Mutating a minibinder against a Cro/Cl family transcriptional regulator

The target is a Cro/Cl family transcriptional regulator from Halieaceae: MTIEEVLKIWTPARLSEVLGTSIQNVCGWMREDRIPMGRQYELQVKSGGRLQASNFDPERDYLANGQRRGRRQP

The starting minibinder is: GSLSKKERLEKIKAALAIQKEALEAAKKQGASQDVIDDTAAFISNNEDILADPDSYDTEDAAKDAEVQVEYLKKFFRANGVKFPGF

A model of the two together, with the target as the first chain:
Amino acid sequence: MTIEEVLKIWTPARLSEVLGTSIQNVCGWMREDRIPMGRQYELQVKSGGRLQASNFDPERDYLANGQRRGRRQP
Amino acid sequence: GSLSKKERLEKIKAALAIQKEALEAAKKQGASQDVIDDTAAFISNNEDILADPDSYDTEDAAKDAEVQVEYLKKFFRANGVKFPGF
Repeated sequence: MTIEEVLKIWTPARLSEVLGTSIQNVCGWMREDRIPMGRQYELQVKSGGRLQASNFDPERDYLANGQRRGRRQP
Repeated sequence: GSLSKKERLEKIKAALAIQKEALEAAKKQGASQDVIDDTAAFISNNEDILADPDSYDTEDAAKDAEVQVEYLKKFFRANGVKFPGF
């Protein structure tokens, strides 16, 4: 899942409340577009499966220097 | 390149001023509670940082302040709310 997808369900303030985490942590996820895996599983459950946790690994997605390929689950 | 602590705090203060204007504009325009709550949450967080900056990572806080303002511009637009200065 991406932070943009998550924010369509819960706004930043609501997301902070839902996860019991600081607004600073949520803002960091917004800045980096990266949600910790444990939080992704929590959001998968809380969204009733509308959001799906991703094992996406940026290093694994790079097949050659300077080129990017279509991404797959790790 | 990192900014000095003074420069980081000045960025946070500038974002806070924008957010306070945005909150008042949202209230005047009858914006939804979500718009008001998000704006107020960012304001409260930035006020806490400025009240005790030694307790926070001010480099991250300054970057987050920029992210917050850009998010609010998009969120206001998506909700038909005019953002101050835009």

All structures and binding outcomes here are computed, not measured.

Round 1 makes D64V/Y71F/F75H in helix 3 of the starting binder, the first template. Asp64 touches target Cys27 and forms a salt bridge with Arg31, Tyr71 rests on target Leu7, Pro12 and Met30, and Phe75 meets target Thr11. The modelled interaction is essentially unchanged, and the mutations are not kept. Val64 retains only Cys27, Phe71 loses Leu7, and His75 just grazes Thr11. These losses appear affordable, though the mutations could be offsetting one another.

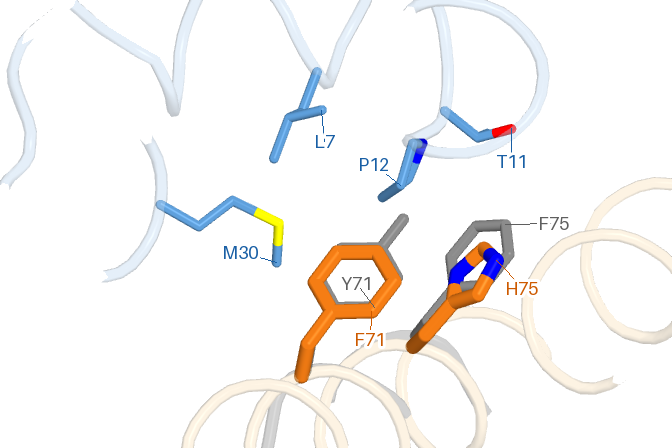
Y71F/F75H near target Leu7, Thr11, Pro12 and Met30, with old side chains gray, new ones orange and target residues blue. Only one of the repeated predictions is pictured each time, with dashes for its possible hydrogen bonds; the text goes by what most predictions agree on, which may be fewer bonds.

Round 2 puts Q33P/D38G/F42Y into helix 2. Gln33 brushes target Arg14, while Asp38 touches target Pro12 and hydrogen-bonds to Thr11 and the Ala13 backbone. Phe42 covers target Pro12, Ile23 and Cys27. The combination is predicted to be severely damaging, and no reliable complex emerges. Proline and glycine can unsettle a helix, and tyrosine brings a hydroxyl to a nonpolar patch, so any of them may contribute.

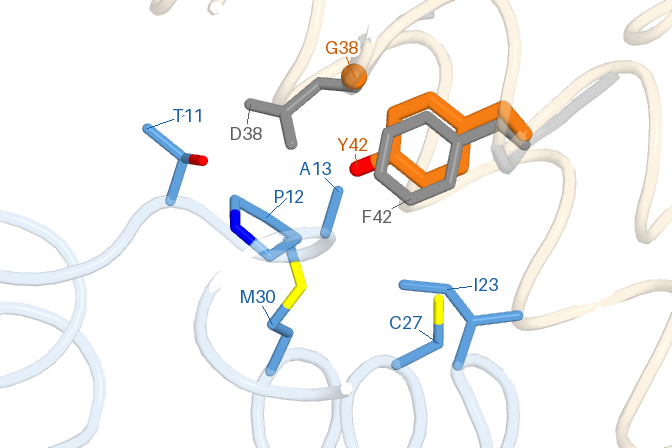
F42Y/D38G overlaid on the template pose, with target Thr11, Pro12, Ala13, Ile23, Cys27 and Met30.

In round 3, D34F/D37E/D60F replaces three aspartates. Asp34 and Asp37 in helix 2 pair with target Arg14, Asp34 also touches target Thr11, and Asp60 in helix 3 pairs with target Arg31. This is expected to hurt greatly. The binder cannot be placed with confidence, perhaps because two acidic partners of the arginines are gone.

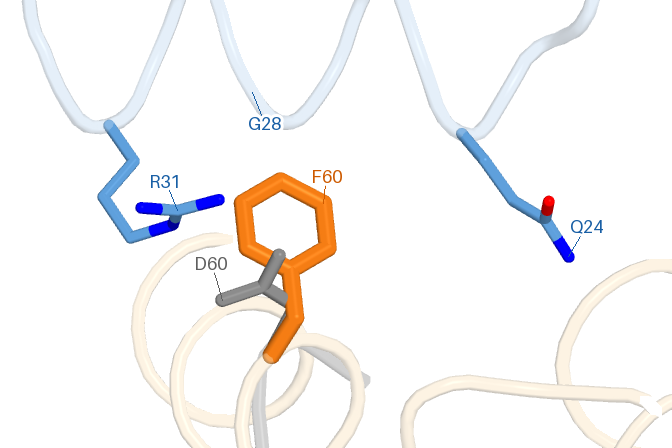
D60F overlaid on the template pose, with target Gln24, Gly28 and Arg31.

Round 4, D34Y/Q68I, alters Asp34 again, along with helix 3 residue Gln68, which lies against target Cys27. The modelled interaction gets weaker. Ile68 keeps Cys27 and Tyr34 touches target Thr11, but its bridge to Arg14 is gone. Binder Asp38 also loses its hydrogen bonds, and binder Tyr56 leaves target Gln24, suggesting a disturbance that spreads.

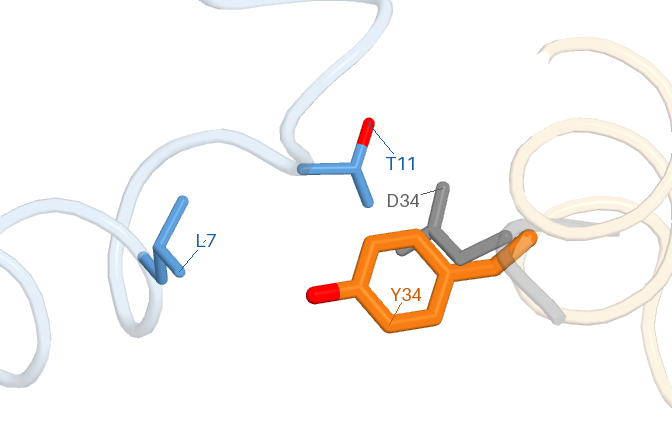
D34Y near target Leu7 and Thr11, with the old binder overlaid on the new pose.

Round 5 tries F42V/Q68N, at two binder residues that share target Cys27. The predicted damage is large, leaving no dependable pose. Valine probably cannot span target Pro12, Ile23 and Cys27 as the Phe42 ring does, although Asn68 may share the blame.

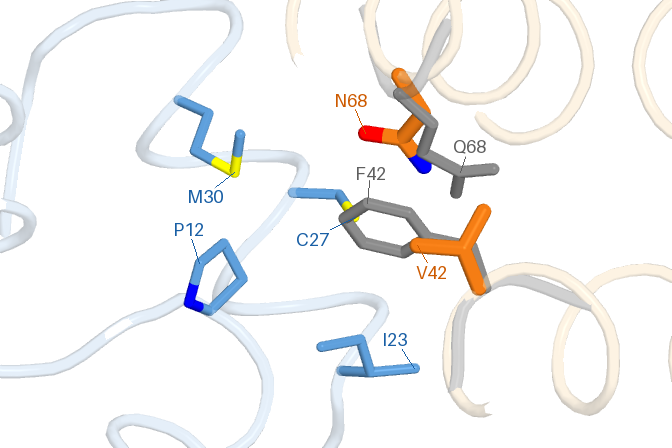
F42V/Q68N overlaid on the template pose, with target Pro12, Ile23, Cys27 and Met30.

Round 6 introduces N45L/Y56T. Asn45 in helix 2 touches target Ile23 and hydrogen-bonds to Gln24, which Tyr56 contacts from a binder loop. The pair is expected to help and forms the new template. Leu45 lies against Ile23 and Gln24, while Thr56 now supplies a hydrogen bond to Gln24. The likely benefit is a nonpolar neighbour for Ile23 without loss of a polar partner for Gln24.

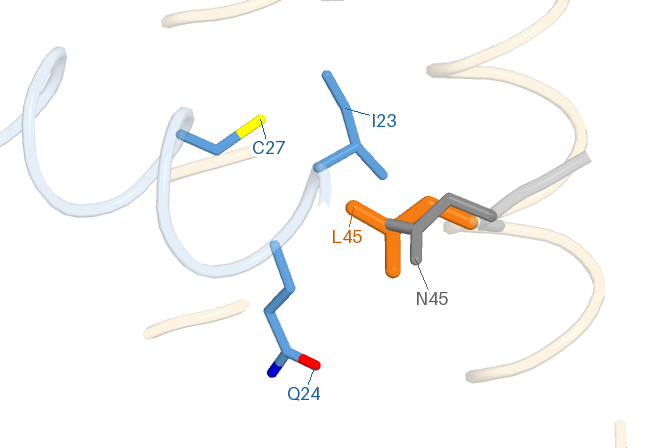
N45L beside target Ile23, Gln24 and Cys27.

In round 7, D60K reverses the charge of binder Asp60, a salt-bridge partner of target Arg31. Predicted binding weakens. Lys60 still touches Arg31, but two positive charges now sit close together and presumably repel. Binder Thr56 also loses its hydrogen bond to target Gln24.

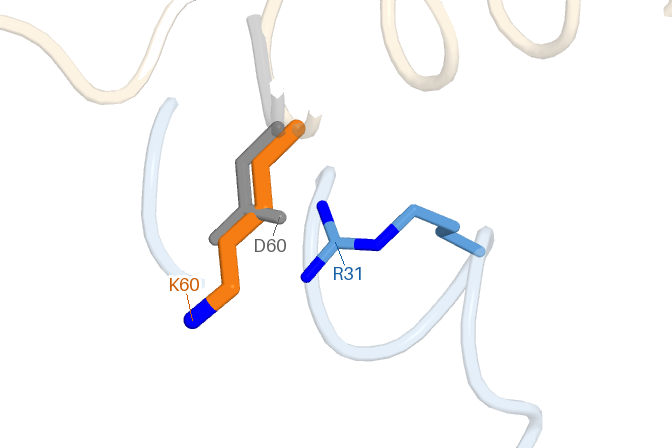
D60K beside target Arg31.

Round 8 makes V67E in helix 3, where Val67 sits against target Met30 and Arg31. The modelled interaction gets much weaker. Glu67 loses Met30 and touches Arg31 without forming a salt bridge. Despite the nearby positive charge, this position seems to need nonpolar packing.

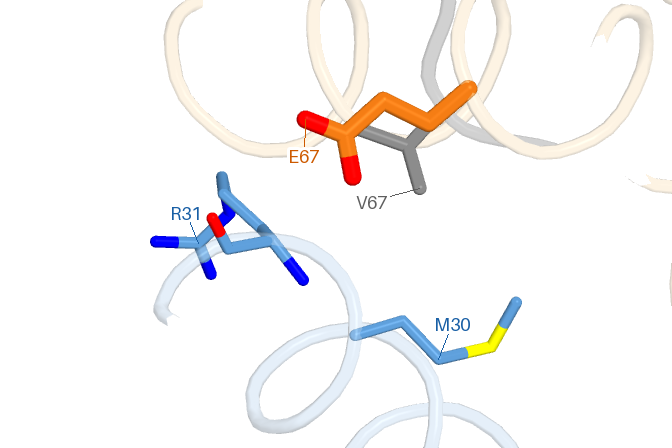
V67E beside target Met30 and Arg31.

Round 9 combines D38G/L45K/V67A. Asp38 engages target Thr11 through Ala13, Leu45 meets target Ile23 and Gln24, and Val67 meets target Met30 and Arg31. Together the mutations are expected to hurt badly, and the binding geometry becomes uncertain. Lost hydrogen bonds, a charge beside Ile23 and thinner packing on Met30 are all plausible causes.

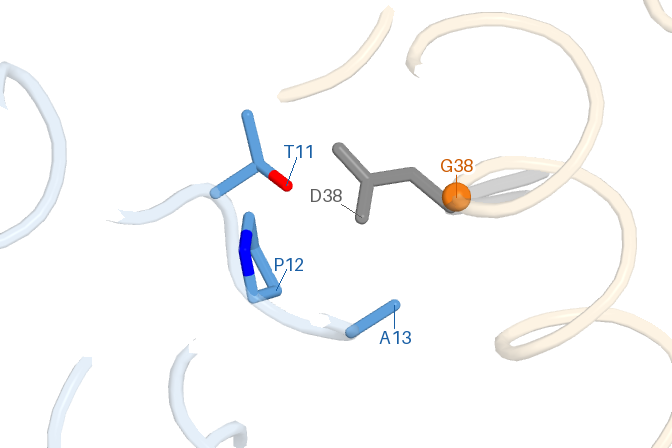
D38G overlaid on the template pose, with target Thr11, Pro12 and Ala13.

Round 10, L45A/K63F/D64E, changes Leu45 together with Lys63 and Asp64, both helix 3 neighbours of target Arg31. The set is predicted to be damaging. Phe63 still touches Arg31 and Glu64 keeps the salt bridge, but Ala45 no longer reaches target Ile23, which binder Ala41 now touches. The Thr56 hydrogen bond also disappears. The losses around target Ile23 and Gln24 may explain the decline.

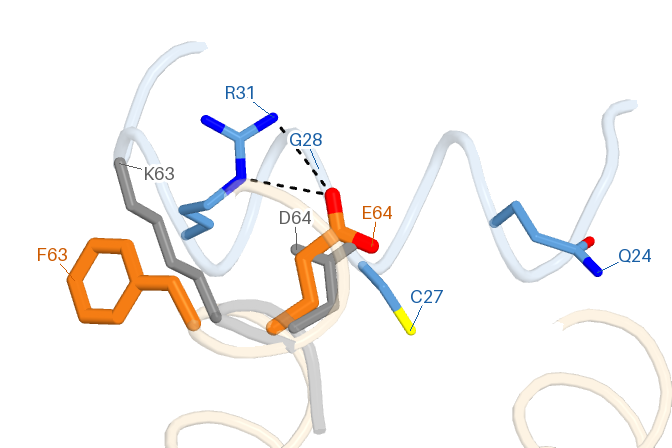
D64E/K63F near target Gln24, Cys27, Gly28 and Arg31.

Round 11 tests D64I alone, replacing the aspartate that touches target Cys27 and pairs with Arg31. Modelled binding falls sharply, with no trustworthy pose. Losing the salt bridge is an incomplete explanation, since valine was tolerated in round 1. The extra bulk of isoleucine or the different surrounding sequence may matter.

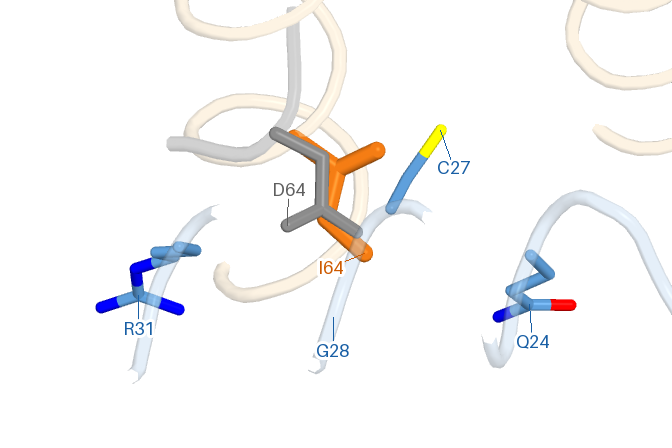
D64I near target Gln24, Cys27, Gly28 and Arg31.

In round 12, D38N swaps acid for amide where binder Asp38 hydrogen-bonds to target Thr11 and the Ala13 backbone. The mutation is predicted to be advantageous and joins the template. Asn38 keeps the backbone bond and nestles against Thr11, Pro12 and Ala13, although the Thr11 hydrogen bond goes and binder Asp34 loosens from Thr11. A neutral amide may be cheaper than a carboxylate to withdraw from water.

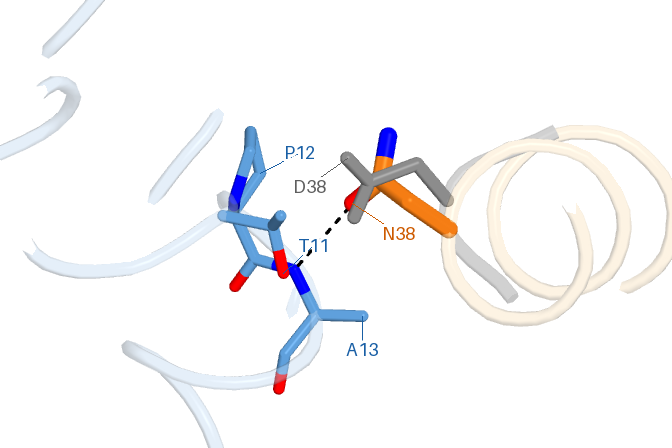
D38N beside target Thr11, Pro12 and Ala13.

Round 13 makes S44K/Y71F/V81I. Ser44 in helix 2 and Val81 in a loop have no persistent target contact, whereas Tyr71 lies on target Leu7, Pro12 and Met30. The modelled interaction gets stronger, and all three mutations enter the template. Phe71 keeps the same partners, and Lys44 and Ile81 gain none, so the contacts do not explain the gain. Removing a hydroxyl may suit this nonpolar patch, but the round 1 combination also included Y71F and brought no net benefit.

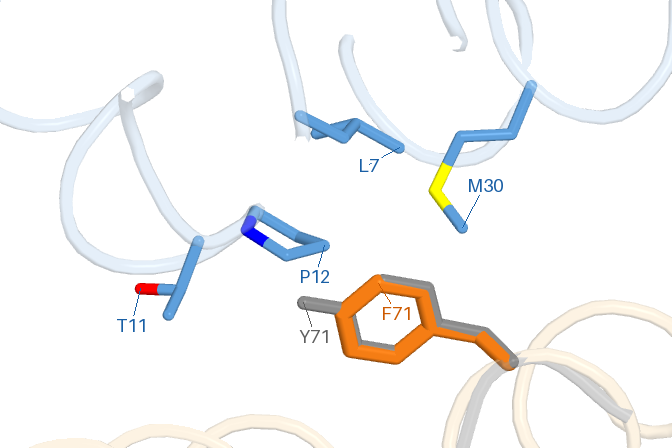
Y71F near target Leu7, Thr11, Pro12 and Met30.

Round 14 tries D37E/D64A. Binder Asp37 now only skims target Ala13, while Asp64 still meets target Cys27 and Arg31. A large loss is predicted, and no convincing complex forms. Alanine offers neither charge nor much packing surface, which may be responsible, though Glu37 cannot be excluded.

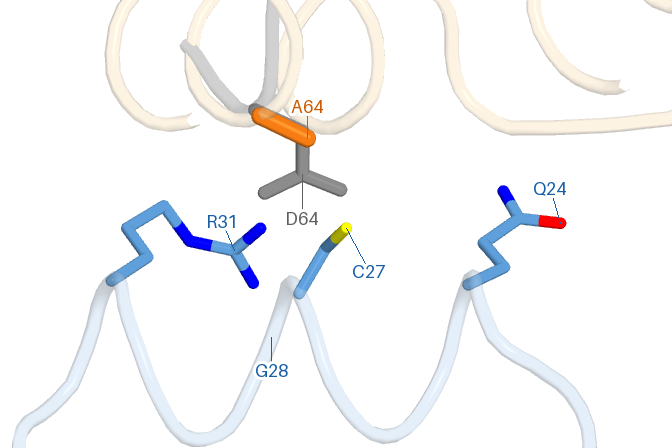
D64A overlaid on the template pose, with target Gln24, Cys27, Gly28 and Arg31.

In round 15, N38M replaces the binder asparagine lying against target Thr11, Pro12 and Ala13. This is expected to hurt severely. Met38 makes no lasting contact with the target. Its longer side chain cannot reproduce the hydrogen bond to Ala13 and probably fits the site poorly.

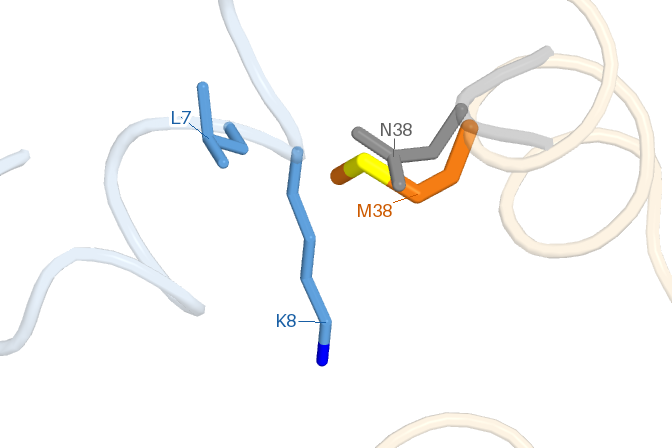
N38M with target Leu7 and Lys8, the old binder overlaid on the new pose.

Round 16 applies D34Q/N38H/F42V to helix 2. Asp34 scarcely reaches target Thr11, Asn38 bonds to the target Ala13 backbone, and Phe42 spans target Pro12, Ile23 and Cys27. The modelled interaction becomes far weaker, with no reliable placement. Histidine may not match the geometry of asparagine, and F42V again accompanies a large loss, but neither is tested alone.

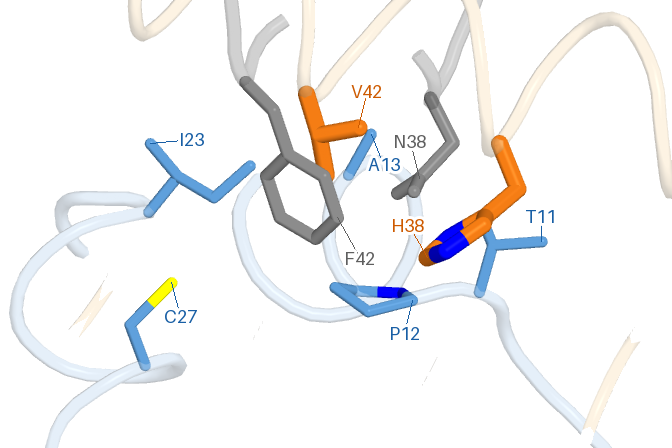
N38H/F42V near target Thr11, Pro12, Ala13, Ile23 and Cys27.

The best design is the round 13 template, carrying D38N/S44K/N45L/Y56T/Y71F/V81I. Its interface is confidently modelled, and it is predicted to bind far better than the starting design.

Its sequence is: GSLSKKERLEKIKAALAIQKEALEAAKKQGASQDVIDNTAAFIKLNEDILADPDSTDTEDAAKDAEVQVEFLKKFFRANGIKFPGF

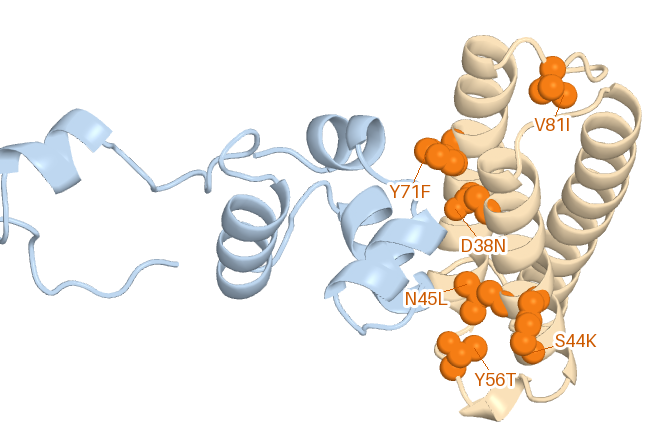
The final complex, with the target pale blue, the binder pale orange and side chains that differ from the start as orange spheres.

Against this target, the predictions favor nonpolar packing supported by specific polar contacts. On helix 2, they favor a short polar residue at 38, preferably asparagine, to meet the target Ala13 backbone, and phenylalanine at 42 over target Pro12, Ile23 and Cys27. Binder Leu45 and Thr56 are favored as a pair around target Ile23 and Gln24. On helix 3, nonpolar Val67 and aromatic Phe71 cover target Met30, with the ring extending to Leu7 and Pro12, while the acids at 60 and 64 pair with target Arg31.

The clearest things to avoid in the binder are methionine at 38, a positive charge at 60, isoleucine at 64 and glutamate at 67. On evidence from combined mutations only, the predictions also discourage glycine at 38 and smaller side chains in place of Phe42 or Leu45.